# Reading nanobody edits against a DUF190 protein

The starting design is a 112-residue nanobody that sits against a largely helical patch of a DUF190 domain-containing protein from Sciscionella. Nothing here was made or assayed: all structures and binding effects are computed.

Target: MDTGEPGTRASIHLHDDDRCHGKPLFSEIVHRAAGEGLTGATVLHGCEGYGTSGALHTERLVSSWERMPVEVVLIDRPDRIAAFLDRIGPLITGCPVVLSEVRILRGARPAE

Starting nanobody: EVQLVESGGGLVQAGGSLRLSCVASGIDSDSVALAWYRQPPGNERDWVATIGEFITLYADSVKGRFTVSRDNAKNTLYLQMNSLEPEDTATYYCWDVDDEIWGQGTLVTVSS

A model of the two together, with the target as the first chain:
Amino acid sequence: MDTGEPGTRASIHLHDDDRCHGKPLFSEIVHRAAGEGLTGATVLHGCEGYGTSGALHTERLVSSWERMPVEVVLIDRPDRIAAFLDRIGPLITGCPVVLSEVRILRGARPAE
Amino acid sequence: EVQLVESGGGLVQAGGSLRLSCVASGIDSDSVALAWYRQPPGNERDWVATIGEFITLYADSVKGRFTVSRDNAKNTLYLQMNSLEPEDTATYYCWDVDDEIWGQGTLVTVSS
Repeated sequence: MDTGEPGTRASIHLHDDDRCHGKPLFSEIVHRAAGEGLTGATVLHGCEGYGTSGALHTERLVSSWERMPVEVVLIDRPDRIAAFLDRIGPLITGCPVVLSEVRILRGARPAE
Repeated sequence: EVQLVESGGGLVQAGGSLRLSCVASGIDSDSVALAWYRQPPGNERDWVATIGEFITLYADSVKGRFTVSRDNAKNTLYLQMNSLEPEDTATYYCWDVDDEIWGQGTLVTVSS
């Protein structure tokens, strides 16, 4: 019976205007994940949200208009996700990261 | 060049404790992520825990009972296993995430 392989889903929460050396931070994260051969990385752009900034204190949530929420989703084996997050730790110091245990039914990477 | 040698396995009664060690040689990195896996008799290898420079993660099945730690001066990874149950019976392997190298394994048998 194929119950899938154990995996970790990492969700990194940031904003579309966060930068890394002049480039969008979400793009840098994806490029690094690809460079290390992670199974996959997906950037999700939110249409509305708030974080720890206190944006709820504005009458119109104006800050969220210019700083749209972004989620970078990474899925791979737990050891690979842990190692990757550890390596990019300095880039995401202020970003909430949510981790979930999952089963990966079709997560095989061609080079693995 | 990289070698991983596990030790500390043995026979222990349920409720007991064991401490496993994994000595890594040939590693030049100060931020290498190391992991513990285990293979129960007749089953696939299961992830147990991963420790990096900033991040430590555990499988839900061992959380609260097992603690992973490392001594960078000795290039040694430890797994402290408490409240052992018969289901923890397995060969325990050390895994170097970046070099993708397994150790030889150490057998842990938990009797009821």

Numbering runs sequentially along each chain, without an antibody scheme. The binder's CDR2 loop lies against target A82, L85, D86 and L99, with backbone hydrogen bonds to D86. Binder Y37 and W95 hydrogen-bond to target D79, W47 rests on P78, and A33 and V97 meet A83. Binder D98 and E100 form salt bridges with target R87 and R80.

Each candidate is built from, and compared with, the best design so far. Edited positions are always the binder's, and the residues they touch are the target's.

## Candidate 1

Problem: The edits are S to A at position 31, E to D at 53, I to S at 55 and D to E at 98. S31 grazes D86, E53 and I55 make backbone hydrogen bonds to it, I55 also packs against L85, and D98 pairs with R87. What happens?

Solution: The set is predicted to impair binding severely, leaving no reliable pose. Serine may give up too much nonpolar surface at 55, though four edits share the blame.

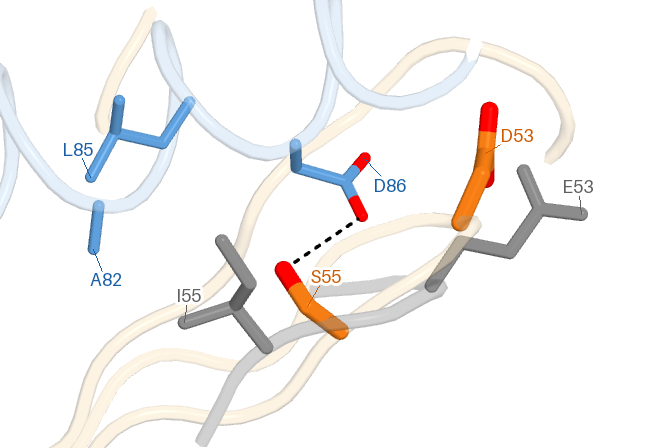
I to S at 55 and E to D at 53 near target A82, L85 and D86, with old side chains gray, new ones orange and target residues blue. Dashes in these pictures mark polar contacts in a single prediction; only those that persist from model to model count as bonds in the text.

## Candidate 2

Problem: What follows from V to Y at position 32, F to I at 54 and I to V at 55? V32 has no lasting contact, F54 lies against D86, and I55 against L85 and D86.

Solution: This candidate comes out ahead in the prediction, and all three edits are kept. Y32 brushes D86, I54 preserves its predecessor's packing and backbone bond, and V55 now meets A82 and L99. Binder L57 moves from A82 to P78, and K63 gains a salt bridge to target E101, while Y37 and T50 lose some packing. Smaller nonpolar side chains may let CDR2 settle better.

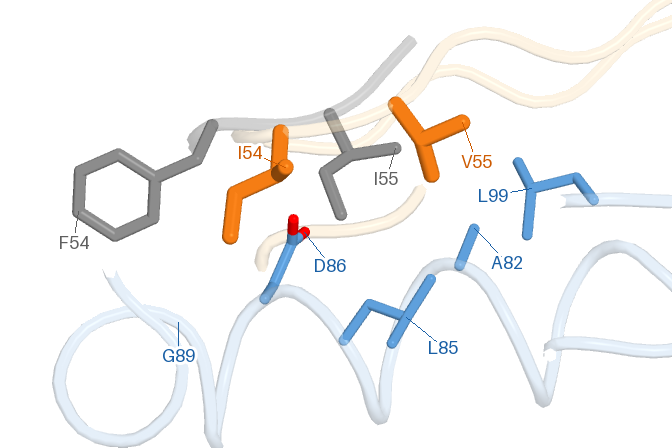
I to V at 55 and F to I at 54, with target A82, L85, D86 and L99.

## Candidate 3

Problem: Y32 and G52 skim D86, while L57 rests on P78. How do Y to H at position 32, G to N at 52 and L to Y at 57 fare?

Solution: They fall far behind in the prediction, without a dependable pose. Glycine may allow a close approach or backbone turn that asparagine cannot.

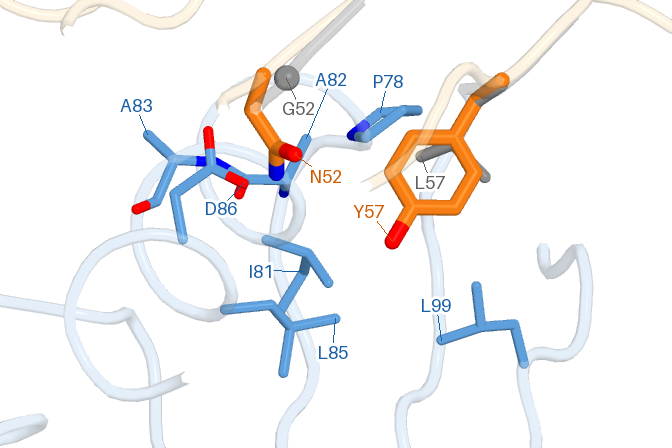
L to Y at 57 and G to N at 52, overlaid on the earlier pose near target P78, A82 and D86.

## Candidate 4

Problem: Take T to H at position 50, G to Y at 52, E to Y at 53 and V to D at 97. T50 and V97 contact D79, V97 also meets A83, and G52 and E53 adjoin D86. What is the effect?

Solution: The edits are predicted to impair binding greatly, and placement becomes uncertain. Three new rings could crowd the helix, and D97 would face another acid in target D79.

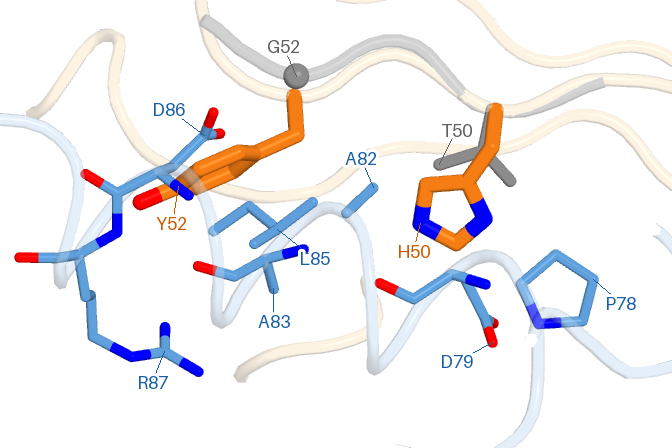
G to Y at 52 and T to H at 50, overlaid on the earlier pose near target D79, A82 and D86.

## Candidate 5

Problem: What about T to A at position 50, E to P at 53 and V to I at 97? T50 touches D79, E53's backbone bonds to D86, and V97 covers D79 and A83.

Solution: The candidate lands far behind in the prediction, with no trustworthy pose. Proline lacks a backbone NH and restricts loop shape, so it may disrupt the bond to D86.

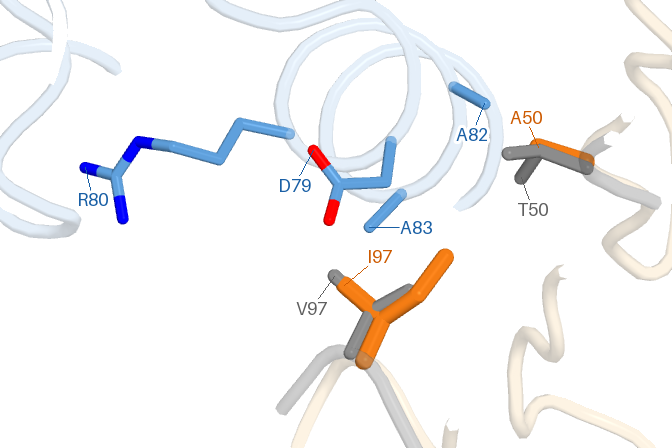
V to I at 97 and T to A at 50, with target D79, R80, A82 and A83.

## Candidate 6

Problem: E53 hydrogen-bonds to D86 through its backbone. What does E to K at position 53 do?

Solution: It is predicted to improve binding and is carried forward. K53 keeps the backbone bond and adds packing against D86. Replacing a negative charge beside an aspartate with a positive one probably helps, although no salt bridge appears.

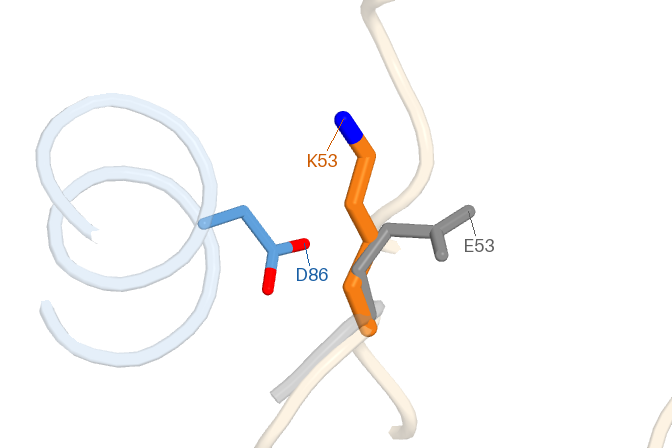
E to K at 53 beside target D86.

## Candidate 7

Problem: Y32, A35 and Y58 lightly touch D86, D79 and E101, respectively. How do Y to R at position 32, A to L at 35 and Y to W at 58 compare?

Solution: Together they are predicted to impair binding sharply, and no credible pose emerges. A light contact need not mean spare room: leucine may crowd D79.

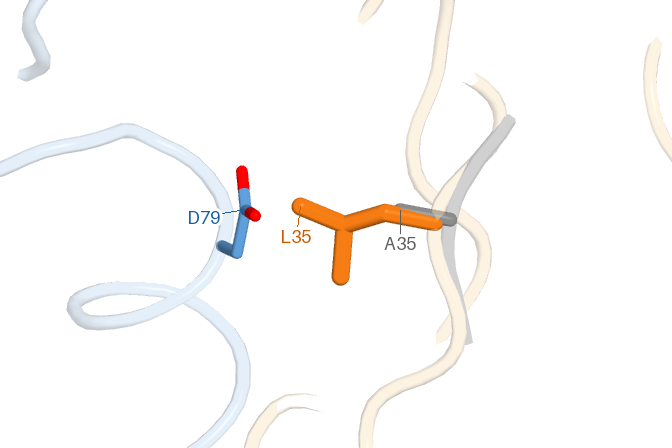
A to L at 35, overlaid on the earlier pose beside target D79.

## Candidate 8

Problem: Consider Y to F at position 32, V to Y at 55, D to Y at 98 and E to M at 100. Y32 grazes D86, V55 meets A82 and L99, D98 pairs with R87, and E100 now lacks a stable partner. What results?

Solution: The candidate comes out far behind in the prediction, its pose unresolved. Tyrosine may be too large for valine's niche, and the acid that pairs with R87 is gone.

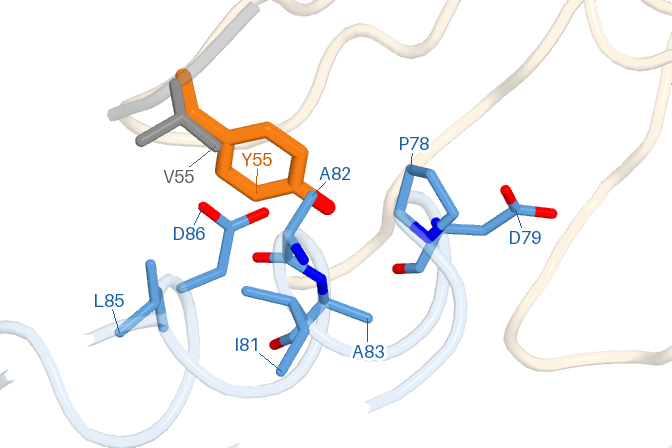
V to Y at 55, overlaid on the earlier pose near target A82, L85 and D86.

## Candidate 9

Problem: The edits are A to S at position 35, I to A at 54, L to Y at 57 and W to R at 95. A35 skims D79, I54 contacts L85 and D86, L57 rests on P78, and W95 hydrogen-bonds to D79. How do they fare?

Solution: They are predicted to impair binding, and the pose shifts. Y57 gains hydrogen bonds to T8 and the P78 backbone, but A54 loses L85, and R95 trades the D79 bond for a like-charged neighbor, target R77. Binder V55 also loses L99, and D98 its salt bridge. These losses seem to outweigh the gains.

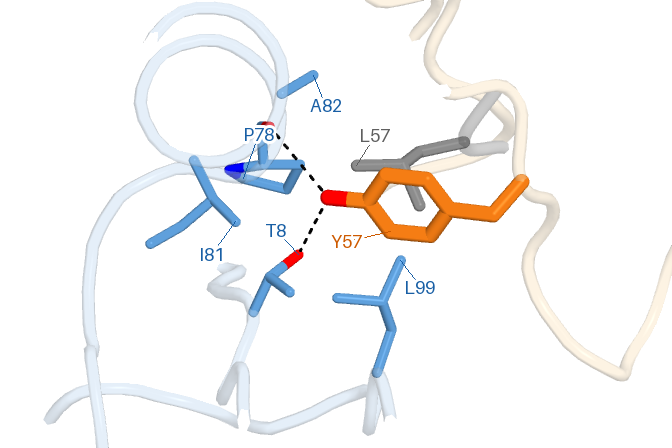
L to Y at 57, with target T8, P78, A82 and L99.

## Candidate 10

Problem: G52 brushes D86, L57 contacts P78, D98 pairs with R87, and E100 has no regular contact. What comes of G to I at position 52, L to W at 57, D to H at 98 and E to Y at 100?

Solution: In the prediction they finish far behind, with no settled pose. Added bulk at 52 and the loss of the acid at 98 are plausible causes.

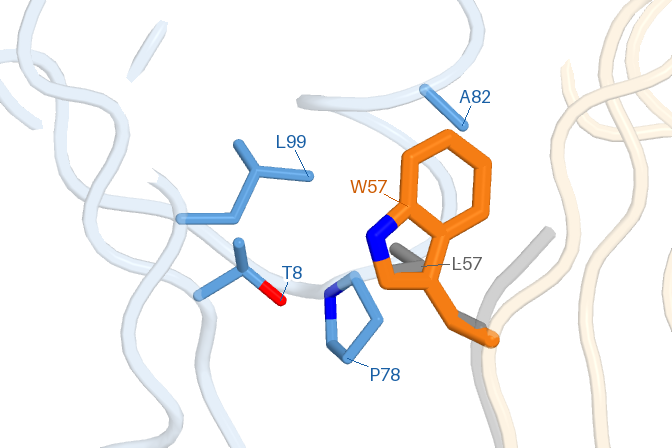
L to W at 57, overlaid on the earlier pose near target T8, P78 and L99.

## Candidate 11

Problem: How does the design respond to L to R at position 57, D to F at 98 and E to D at 100? L57 lies on P78, D98 bridges to R87, and E100 is unpaired.

Solution: The trio is predicted to impair binding heavily, leaving placement unclear. Arginine may suit the nonpolar P78 poorly, and phenylalanine cannot form a salt bridge.

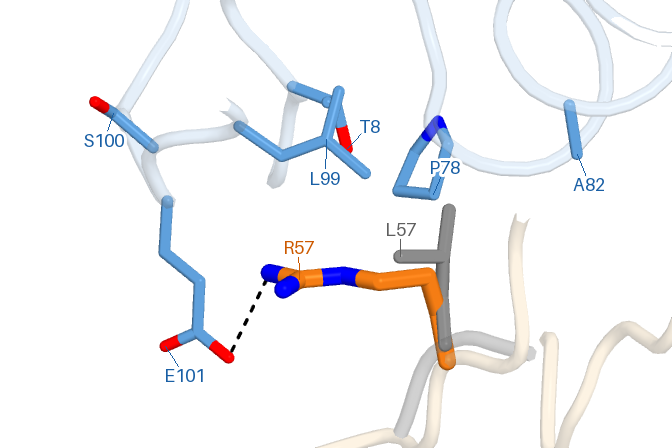
L to R at 57, with target T8, P78, L99 and E101.

## Candidate 12

Problem: A33 sits against A83, A35 and Y58 graze D79 and E101, and D98 pairs with R87. What do A to K at position 33, A to Y at 35, Y to N at 58 and D to I at 98 do?

Solution: They come out far behind in the prediction and yield no reliable pose. Large side chains replacing both alanines could hold the binder off the helix.

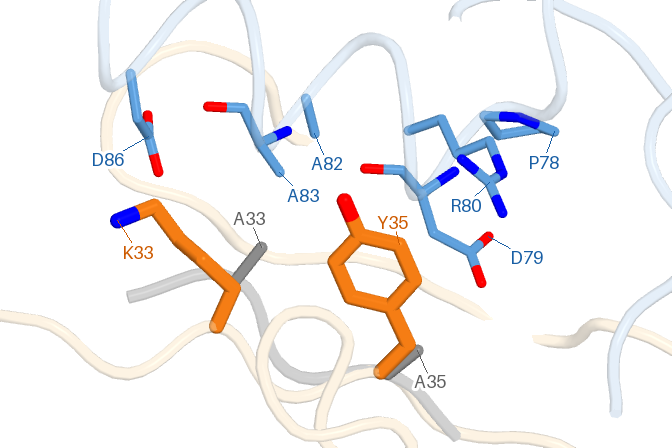
A to Y at 35 and A to K at 33, overlaid on the earlier pose near target D79 and A83.

## Candidate 13

Problem: Take A to N at position 35, G to K at 52, I to V at 54 and V to R at 97. A35 and V97 adjoin D79, G52 skims D86, and I54 contacts L85 and D86. What happens?

Solution: The combination is predicted to impair binding drastically, with no convincing pose. Positive charges might suit these target acids, but lysine and arginine probably lack room here.

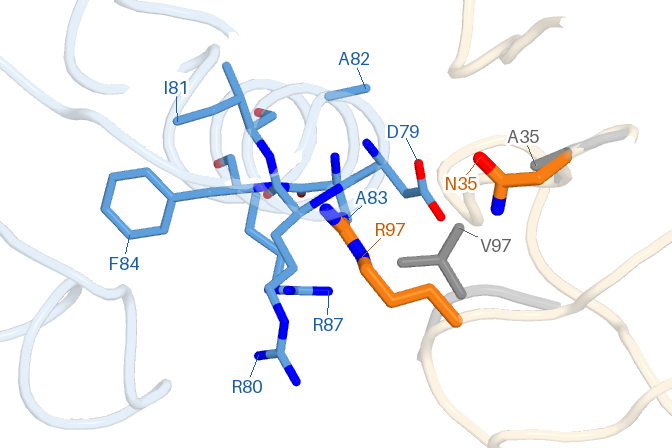
V to R at 97 and A to N at 35, overlaid on the earlier pose near target D79, R80 and A83.

## Candidate 14

Problem: What follows from S to A at position 29, L to M at 34, T to A at 50 and D to R at 99? Only T50 has a lasting contact, packing against D79 and hydrogen-bonding to it.

Solution: This set comes out ahead in the prediction and becomes the best design so far. A50 keeps the packing without the hydrogen bond, and the other three still make no lasting contact. Binder A35 now packs against D79, and V97 adds R80 and A83, suggesting a closer fit. No single edit can be credited, but alanine at 50 now seems an unlikely sole culprit in candidate 5.

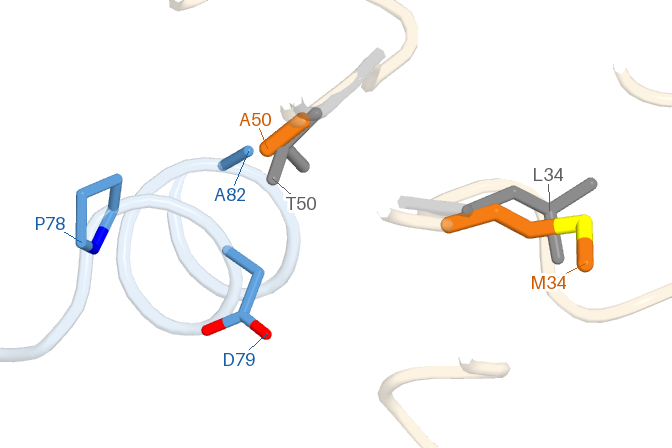
T to A at 50 and L to M at 34, with target P78, D79 and A82.

## Candidate 15

Problem: A33 meets A83, G52 brushes A82 and D86, K53 holds D86, and V97 covers D79, R80 and A83. How do A to H at position 33, G to H at 52, K to N at 53 and V to N at 97 fare?

Solution: They are predicted to impair binding greatly, and the pose is indeterminate. The histidines may crowd the helix, while the asparagines remove a favorable lysine and a nonpolar contact.

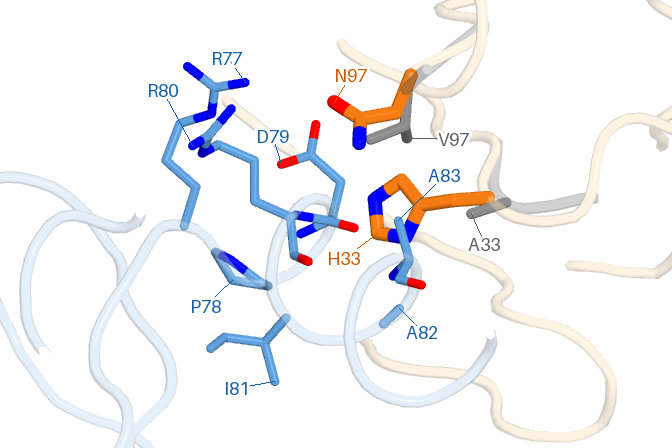
V to N at 97 and A to H at 33, overlaid on the earlier pose near target D79, R80 and A83.

## Candidate 16

Problem: V97 packs against D79, R80 and A83. What does V to P at position 97 do?

Solution: It comes out about level in the prediction, and valine stays. P97 retains only D79, so the other two contacts appear dispensable with this compact, nonpolar replacement.

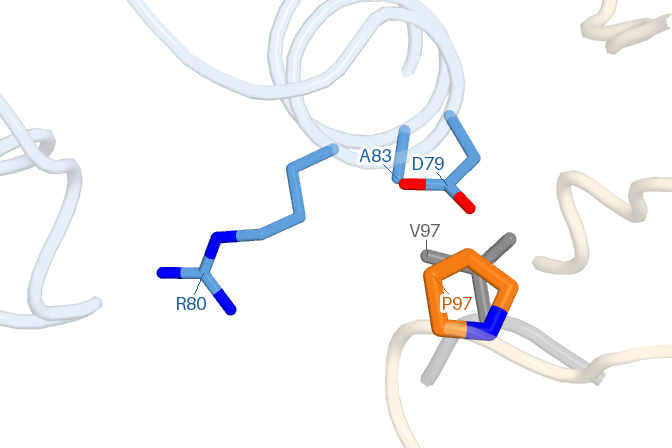
V to P at 97, with target D79, R80 and A83.

## Candidate 17

Problem: K53 and I54 make backbone bonds to D86, and L57 rests on P78. What about K to R at position 53, I to N at 54 and L to V at 57?

Solution: The candidate trails far behind in the prediction, lacking a dependable pose. Polar asparagine or a shortened reach toward P78 might matter, but the contacts do not reveal the cause.

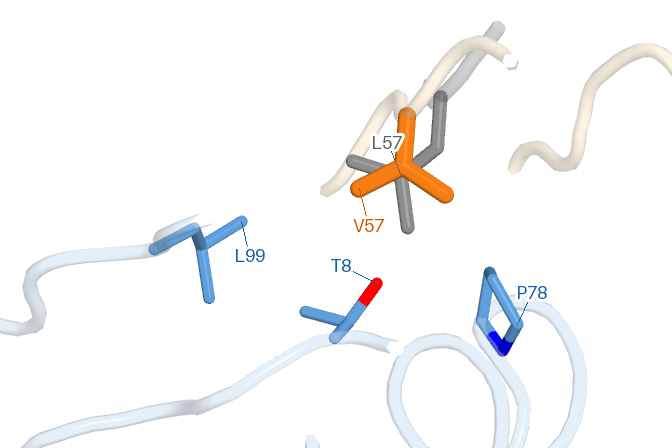
L to V at 57, with target T8, P78 and L99.

## Candidate 18

Problem: Consider Y to H at position 32, Y to L at 58 and D to Y at 98. Y32 and Y58 graze D86 and E101, and D98 pairs with R87. What results?

Solution: The edits are predicted to impair binding, though a pose survives. H32 and L58 keep their light contacts, while Y98 merely packs against R87. The lost salt bridge is the likeliest cost.

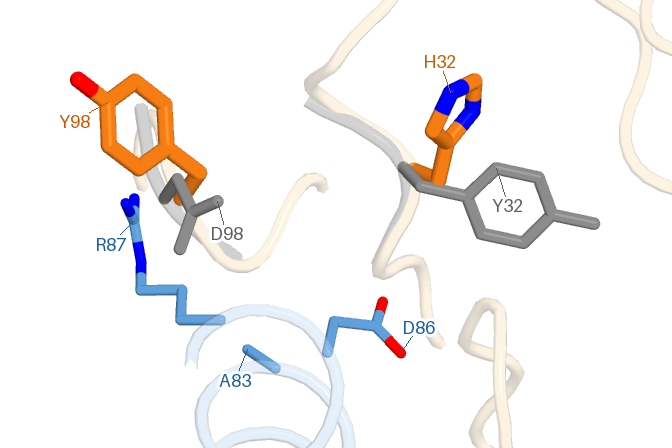
D to Y at 98 and Y to H at 32, with target A83, D86 and R87.

## Candidate 19

Problem: A33 packs against A83, A35 against D79, and V97 against both plus R80. How do A to K at position 33, A to K at 35 and V to E at 97 compare?

Solution: They end far behind in the prediction, with no credible pose. Three long, charged side chains probably cannot fit where small, nonpolar ones sat.

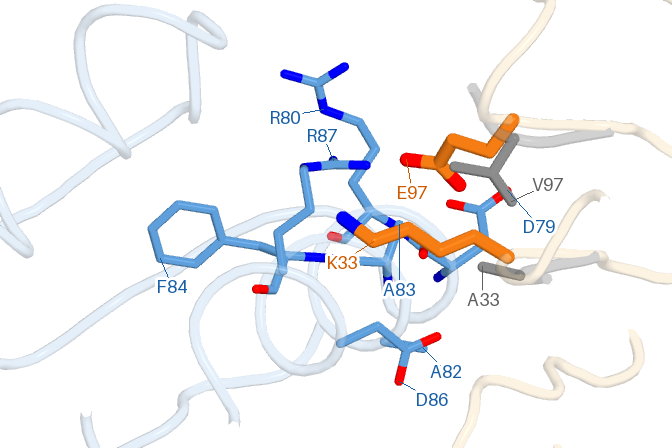
V to E at 97 and A to K at 33, overlaid on the earlier pose near target D79, R80 and A83.

## The resulting design

The overall best is candidate 14, which also carries the edits of candidates 2 and 6. It comes out far ahead of the start in the prediction, with a confidently modelled interface.

Final nanobody: EVQLVESGGGLVQAGGSLRLSCVASGIDADSYAMAWYRQPPGNERDWVAAIGKIVTLYADSVKGRFTVSRDNAKNTLYLQMNSLEPEDTATYYCWDVDREIWGQGTLVTVSS

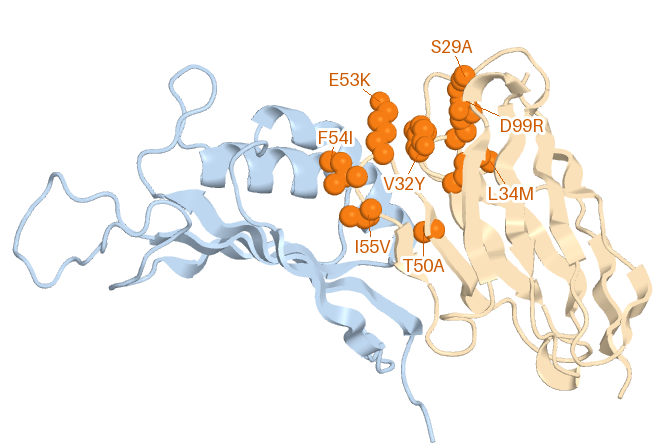
The whole final complex, with the target pale blue, the binder pale orange and side chains that differ from the start as orange spheres.

## What this target wants

The predictions favor small binder residues facing the helix around target D79 and A83: alanine at 33, 35 and 50, glycine at 52, and valine or proline at 97. Binder Y37 and W95 supply hydrogen bonds to D79.

In CDR2, they favor lysine over glutamate at 53, the only improvement traced to a single edit, with the backbones of 53 and 54 bonding to target D86. Moderately sized nonpolar residues suit 54, 55 and 57: V55 meets target A82 and L99, while L57 joins W47 on P78. Binder D98 and K63 add salt bridges to target R87 and E101.

The predictions argue against bulk at 33, 35 and 52, charge at 97, proline at 53, and replacing W95 or D98. Each of these warnings is an inference from edits made in combination.